Student: How does a nanobody grip a largely helical site where greasy side chains sit beside charged ones? The target is a STAS domain-containing protein from a Gammaproteobacteria bacterium.

Target: MSSASLSSDDAGVCRVSGALGFDTVTQLPASLPGDGDVVADLSAVERVDSAGLALLLEWVRTARARGRSVVFQGVPGQLSAIARVSGVDEILALDQNTPSDTGGRA

Starting nanobody: EVQLVESGGGLVQPGGSLRLSCAASGFTVSSSAMAWFRQAPGKEREFVAESLLGRVLGYGASVVGRFTMSRDDSKNTVYLQMNSLRAEDTAVYYCAAVVREPDGKLRLYWGQGTLVTVSS

The two are predicted to dock like this:
């Protein structure tokens, strides 16, 4: 039995939980709620498959169409691994090539 | 209209091989998430194999090393090559797709299934 859920707060953080897969992705919206830049917290995601990755791609696509950015946080290592195998890790920015956002590290 | 049609199931002896086909229409298999699932009588549907954007991402633990997923883009068809079949592989095999619709929604589609029976 698999389920997925998404909750959001007023600060633009969307917490995703459960399994993101073929049996669950249609339970979630195809675009993230809200109007501004959004953080998608994936730390409570238990499992992801190719359908789950397709949903993440759709969240990025729909956000970009509206001039919004999406940042994924709490990304499970297994999710990063299958995103790299499928060639979508750069589109999703999962390898976090954003150390410049936090300033320098010596 | 999106449709998935499985074929290639049948009766096979243990140790034998079958190749299943899933012919897709209404979308392009290499632009979607595709999967094979199976369901044995009285059991929950079980993951078998999956791909995203034409790249195979993985197999179920019970079939890894014996089953191979592939595709033919010119026929818009995905395949499941099943080797070294066992009695426990007996099931209805389903093709599934998550497809981006023009309205911007992702929708899940299933085929009607093809029966594989492994029996001596």
């Amino acid at each position: 039995m698999s389920s997925a859920s998404l909750s959001s707060d007023d600060a633009g953080v969307c917490r995703v939980s459960g399994a993101l897969g073929f049996d669950t992705v249609t339970q979630l919206p195809a675009s993230l709620p809200g109007d501004g830049d959004v953080v998608a917290d994936l730390s409570a995601v238990e499992r992801v498959d190719s359908a789950g990755l397709a949903l993440l791609l759709e969240w990025v696509r729909t956000a970009r169409a509206r001039g919004r950015s999406v940042v994924f946080q709490g990304v499970p290592g297994q999710l990063s691994a299958i995103a790299r195998v499928s060639g979508v890790d750069e589109i999703l920015a999962l390898d976090q090539n954003t150390p410049s956002d936090t300033g320098g590290r010596a | 209209e999106v449709q998935l049609v499985e074929s290639g199931g049948g009766l096979v002896q243990p140790g034998g091989s079958l190749r299943l086909s899933c012919a897709a229409s209404g979308f392009t298999v290499s632009s979607s998430a595709m999967a094979w699932f199976r369901q044995a009588p009285g059991k929950e549907r079980e993951f078998v194999a999956e791909s995203l954007l034409g790249r195979v991402l993985g197999y179920g633990a019970s079939v890894v090393g014996r089953f191979t997923m592939s595709r033919d883009d010119s026929k818009n068809t995905v395949y499941l090559q099943m080797n070294s079949l066992r009695a426990e592989d007996t099931a209805v095999y389903y093709c599934a797709a998550v497809v981006r619709e023009p309205d911007g929604k992702l929708r899940l589609y299933w085929g009607q299934g093809t029966l594989v029976t492994v029996s001596s």

Tutor: It has to cover hydrophobic surface without burying polar groups unpartnered. Every structure here, and every gain or loss in binding, is computed rather than measured.

Student: Call the best design so far the parent sequence. Is the binder swap L52A an improvement over it?

Tutor: No, it's predicted to be a large step backward. In CDR2, L52 rests against target L53 and A54, while the variant has no reliable pose. Alanine is probably too short to cover that patch.

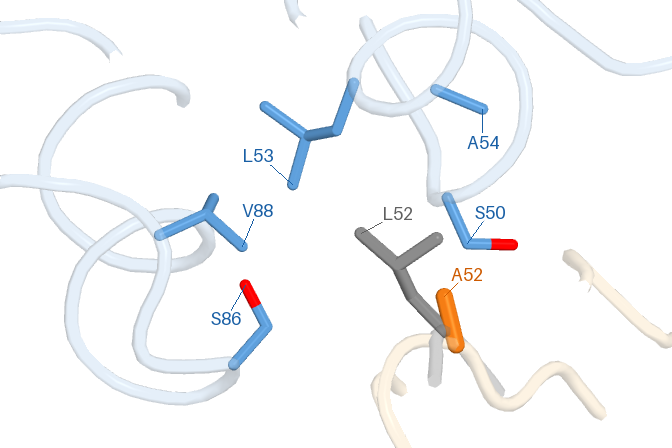
L52A overlaid on the parent's pose near target S50, L53, A54, S86 and V88, with the old side chain gray, the new orange and the target's residues blue. These views use one predicted model apiece and draw its polar contacts as dashes; the text follows the consensus of the predictions, so the two can differ.

Student: How does L53R with L57A and L108W stack up against the parent sequence?

Tutor: Far behind it, as modelled. Binder L53 grazes target V88, binder L57 meets target S50 and S86, and binder L108 touches target F22. With all three replaced, no dependable pose emerges, and no single swap can be blamed.

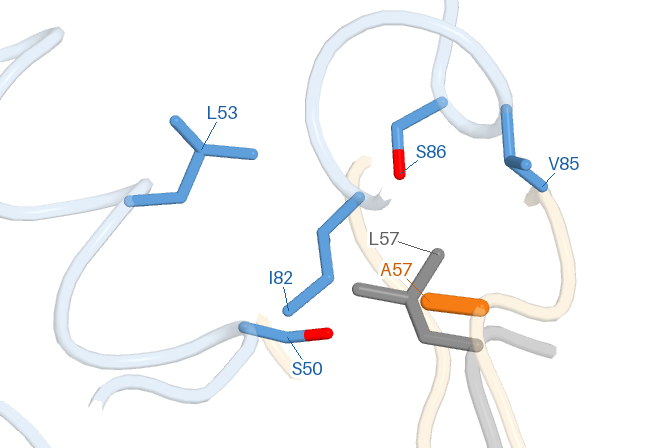
L57A beside target S50, I82, V85 and S86.

Student: Is A35I favourable or unfavourable for binding?

Tutor: Strongly unfavourable in the prediction. A35, in CDR1, sits against target F22, and the variant cannot be placed with confidence. A branched side chain may crowd that ring.

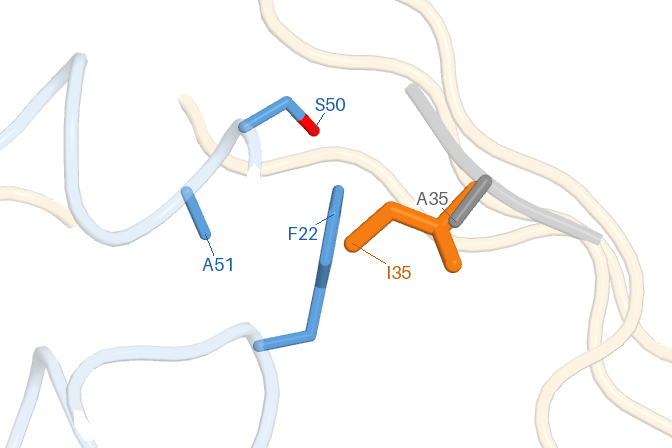
A35I overlaid on the parent's pose near target F22, S50 and A51.

Student: Does L52F with G104Y weaken binding?

Tutor: No, it strengthens predicted binding. F52 keeps leucine's contacts with target L53 and A54 and extends to target S50, L57, S86 and V88. In CDR3, G104 only skims target A30, whereas Y104 lies against target R61 and T62. Binder L57 also trades target S86 for V85. Both rings plausibly bury more surface, though their contributions can't be separated here. Both carry forward.

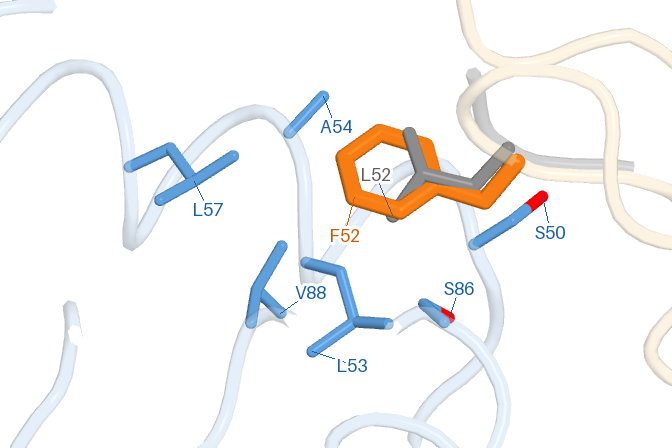
L52F among target S50, L53, A54, L57, S86 and V88.

Student: Will A33V with R100S let the binder engage more strongly?

Tutor: No, less strongly, by computation. In CDR1, V33 adds target A51 to alanine's contacts with target F22 and S50. In CDR3, R100 forms a salt bridge with target E58 but lies near the like-charged target R61, while S100 simply hydrogen-bonds to E58. Binder S51 also loses its backbone hydrogen bond to target S50. This step alone can't say which swap costs more.

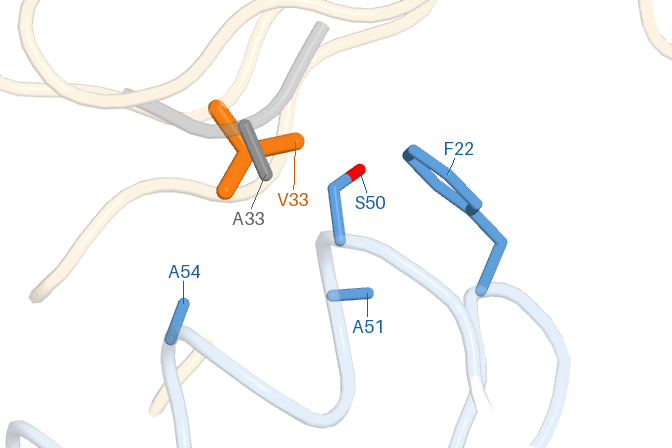
A33V beside target F22, S50, A51 and A54.

Student: Is the variant with L57F and L108D a stronger or weaker binder than the parent sequence?

Tutor: Weaker, in the model. F57 keeps target I82 and V85 but exchanges S50 for S86, and binder F52 loses target V88. In CDR3, D108 meets target T26 instead of F22. Either the bulkier ring or the lost hydrophobic contact could be responsible.

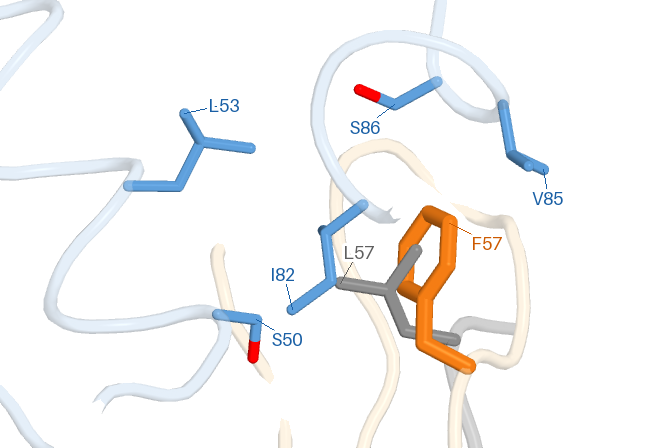
L57F beside target S50, I82, V85 and S86.

Student: Is the combination of A33S, F52I and Y104F an improvement?

Tutor: No, it's a predicted step backward. S33 gains hydrogen bonds to target S50 and the A51 backbone but leaves F22. I52 no longer reaches target L57, S86 or V88, and F104 keeps target T62 while trading R61 for S31. Binder S51's backbone bond disappears too. The new hydrogen bonds apparently don't repay those losses.

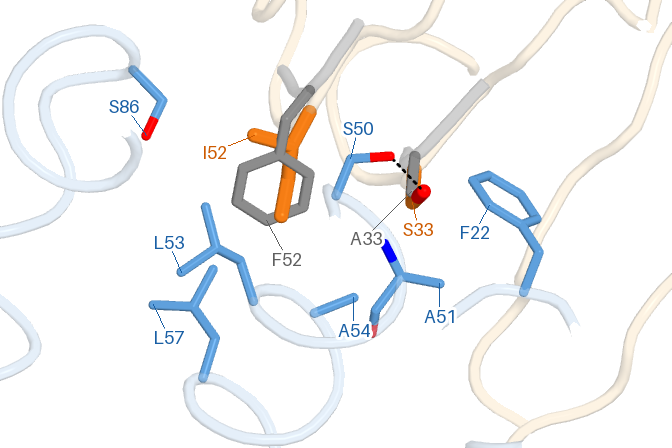
F52I and A33S near target F22, S50, A51, L53 and A54.

Student: How does M34F with L57Y and V98M compare with the parent sequence?

Tutor: It's computed to fall far behind, with no trustworthy pose. In the parent, M34 hardly reaches the target, binder L57 lies along target S50, I82 and V85, and V98 fits against target F22, V25 and A51. All three grow, so crowding is plausible, but the culprit is unresolved.

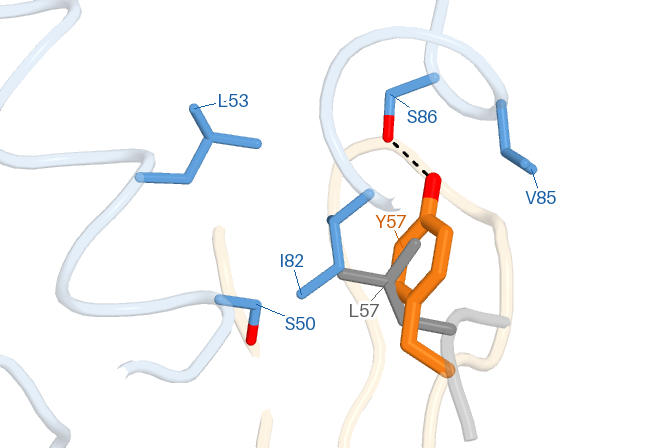
L57Y beside target S50, I82, V85 and S86.

Student: Would you call L57K favourable or unfavourable?

Tutor: Unfavourable for predicted binding. Leucine's packing against target S50, I82 and V85 gives way to glancing contact with S50 and S86, and binder S51's backbone bond is lost. A charged tip seems ill suited to this mostly hydrophobic patch.

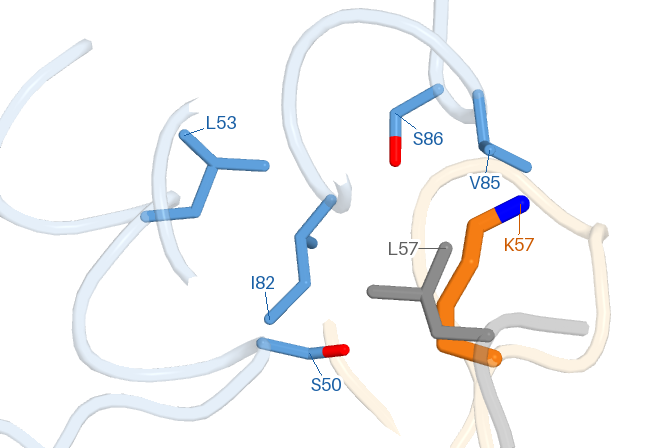
L57K beside target S50, I82, V85 and S86.

Student: Does A33H weaken binding?

Tutor: Yes, severely, according to the prediction. Alanine tucks against target F22 and S50, whereas histidine yields no convincing pose. There is probably too little room for a ring.

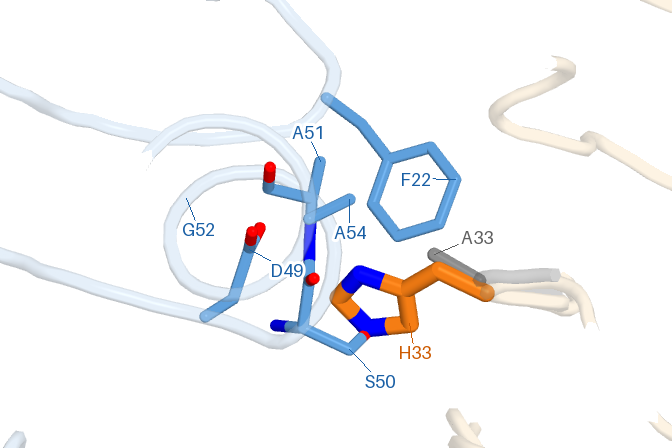
A33H overlaid on the parent's pose near target F22, D49, S50 and A51.

Student: Will F52R let the binder hold the target more strongly?

Tutor: No, it's expected to hold far less strongly. Phenylalanine covers the patch around target L53, A54, L57 and V88, and the arginine variant has no reliable placement. Burying a charge there would likely cost hydration with little in return.

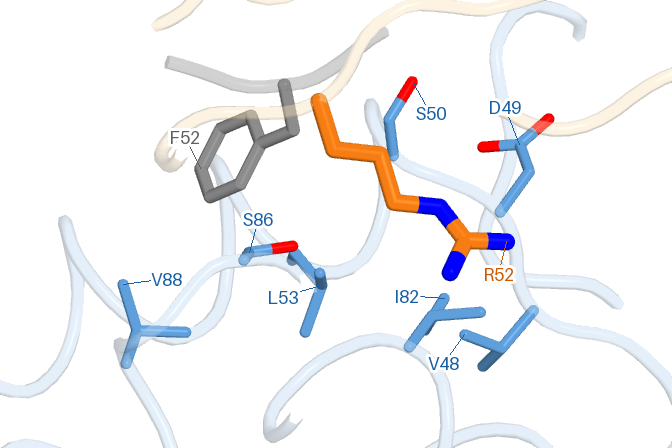
F52R overlaid on the parent's pose near target D49, S50, L53, S86 and V88.

Student: Is L57F alone stronger or weaker than the parent sequence?

Tutor: Much weaker, as modelled. F57 retains target I82 and V85 but loses S50. Binder F52 slips off target V88, and binder R55 stops leaning on target S86, so the ring may disturb its neighbours. The contacts don't explain why the drop is milder alongside L108D.

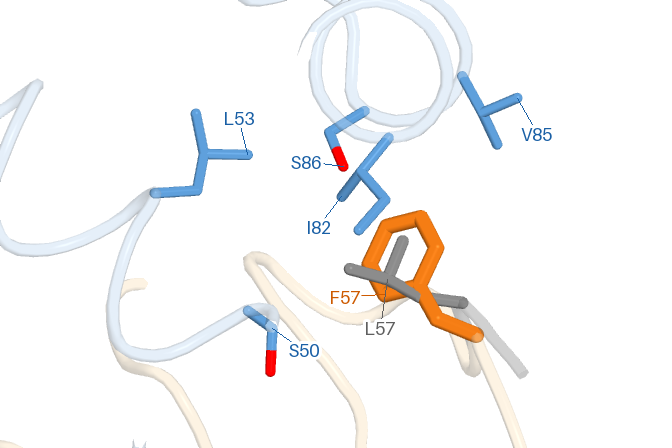
L57F near target S50, L53, I82, V85 and S86.

Student: Is R100S alone an improvement?

Tutor: Yes, a predicted improvement, and it carries forward. Serine replaces the salt bridge to target E58 with a hydrogen bond and removes the positive charge beside target R61. Relieving that repulsion may outweigh the lost bridge. Since the same parent fares worse when A33V accompanies this swap, valine looks like the liability in that pair.

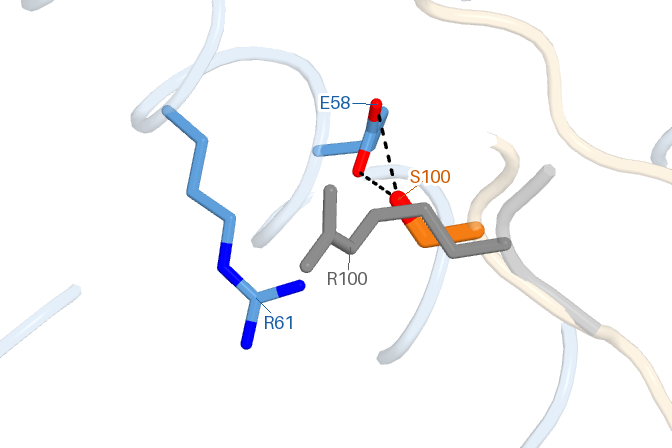
R100S beside target E58 and R61.

Student: How does L53W with E101Y and L108G stack up?

Tutor: Ahead of the parent sequence in predicted binding. W53 settles onto target L57 and V88, which leucine only brushes. Y101 hydrogen-bonds through its backbone to target R61, where E101 has no steady contact. G108 gives up target F22, but binder A33 and framework W110 now touch that ring, while binder F52 loses target V88. Better hydrophobic coverage may explain the gain, though no swap is isolated. All three carry forward.

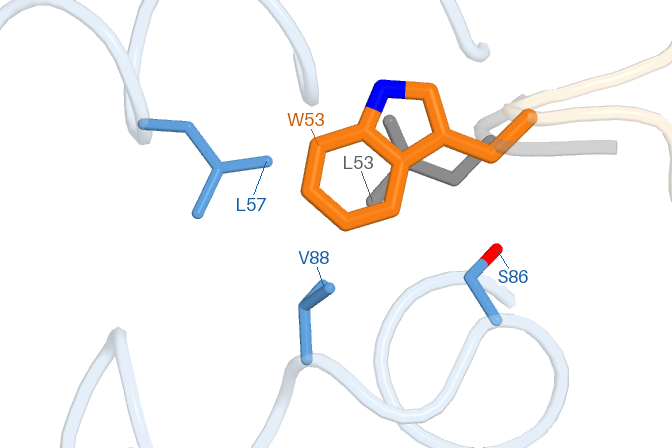
L53W beside target L57, S86 and V88.

Student: Is L57I favourable or unfavourable?

Tutor: Neither; it looks neutral in the prediction. Isoleucine keeps target I82 and V85 while losing S50, suggesting that a similarly sized aliphatic group serves about as well. Leucine stays.

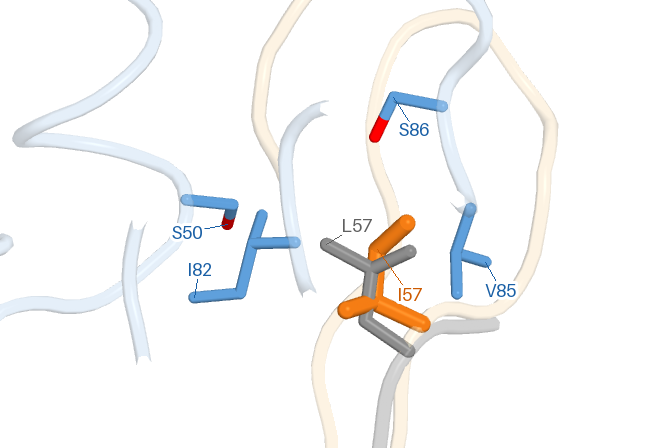
L57I beside target S50, I82, V85 and S86.

Student: Does S100T weaken binding?

Tutor: Yes, predicted binding drops sharply. In the current parent, S100 hydrogen-bonds to target E58 and R61, whereas T100 merely grazes target A54 and E58. The added methyl may keep the hydroxyl from lining up.

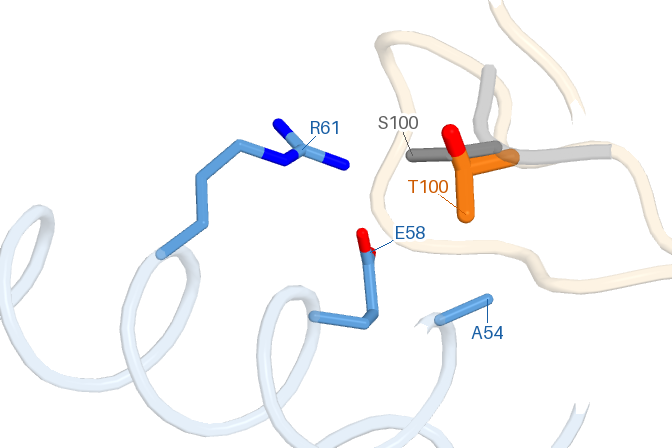
S100T beside target A54, E58 and R61.

Student: Which design comes out best overall?

Tutor: The one carrying L52F, L53W, R100S, E101Y, G104Y and L108G. It is predicted to bind far better than the start, with a confidently modelled interface.

Final nanobody: EVQLVESGGGLVQPGGSLRLSCAASGFTVSSSAMAWFRQAPGKEREFVAESFWGRVLGYGASVVGRFTMSRDDSKNTVYLQMNSLRAEDTAVYYCAAVVSYPDYKLRGYWGQGTLVTVSS

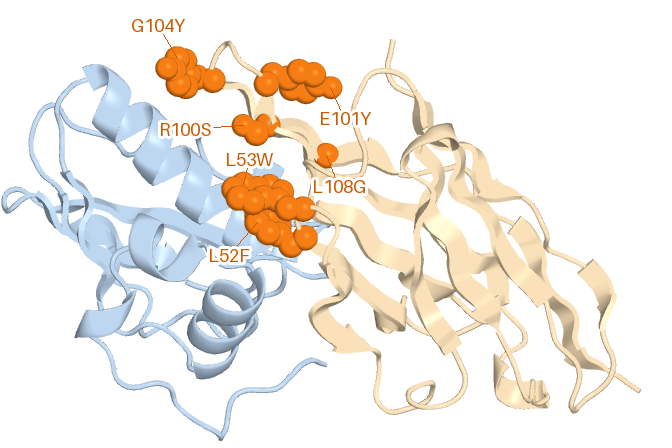
The final complex, with the target pale blue, the binder pale orange and side chains that differ from the start as orange spheres.

Student: So what does this target want from a binder?

Tutor: The predictions favour a snug hydrophobic enclosure for target F22, built from binder A33, A35, F37, A96, V98 and W110, with 33 and 35 kept small. In CDR2, they favour phenylalanine at 52 over target L53, A54 and L57, and leucine or isoleucine at binder 57 against target I82 and V85. Binder W53 and Y104 extend the coverage, although each arrives with other swaps.

Among polar contacts, they favour serine at 100, facing target E58 and R61. Binder E50 and S51 hydrogen-bond to target S50, and binder R55 to the backbone of target V85 and S86, but no swap tests them.

They disfavour extra bulk at binder 33 or 35, alanine or arginine at 52, a ring or lysine at 57, and threonine or arginine at 100.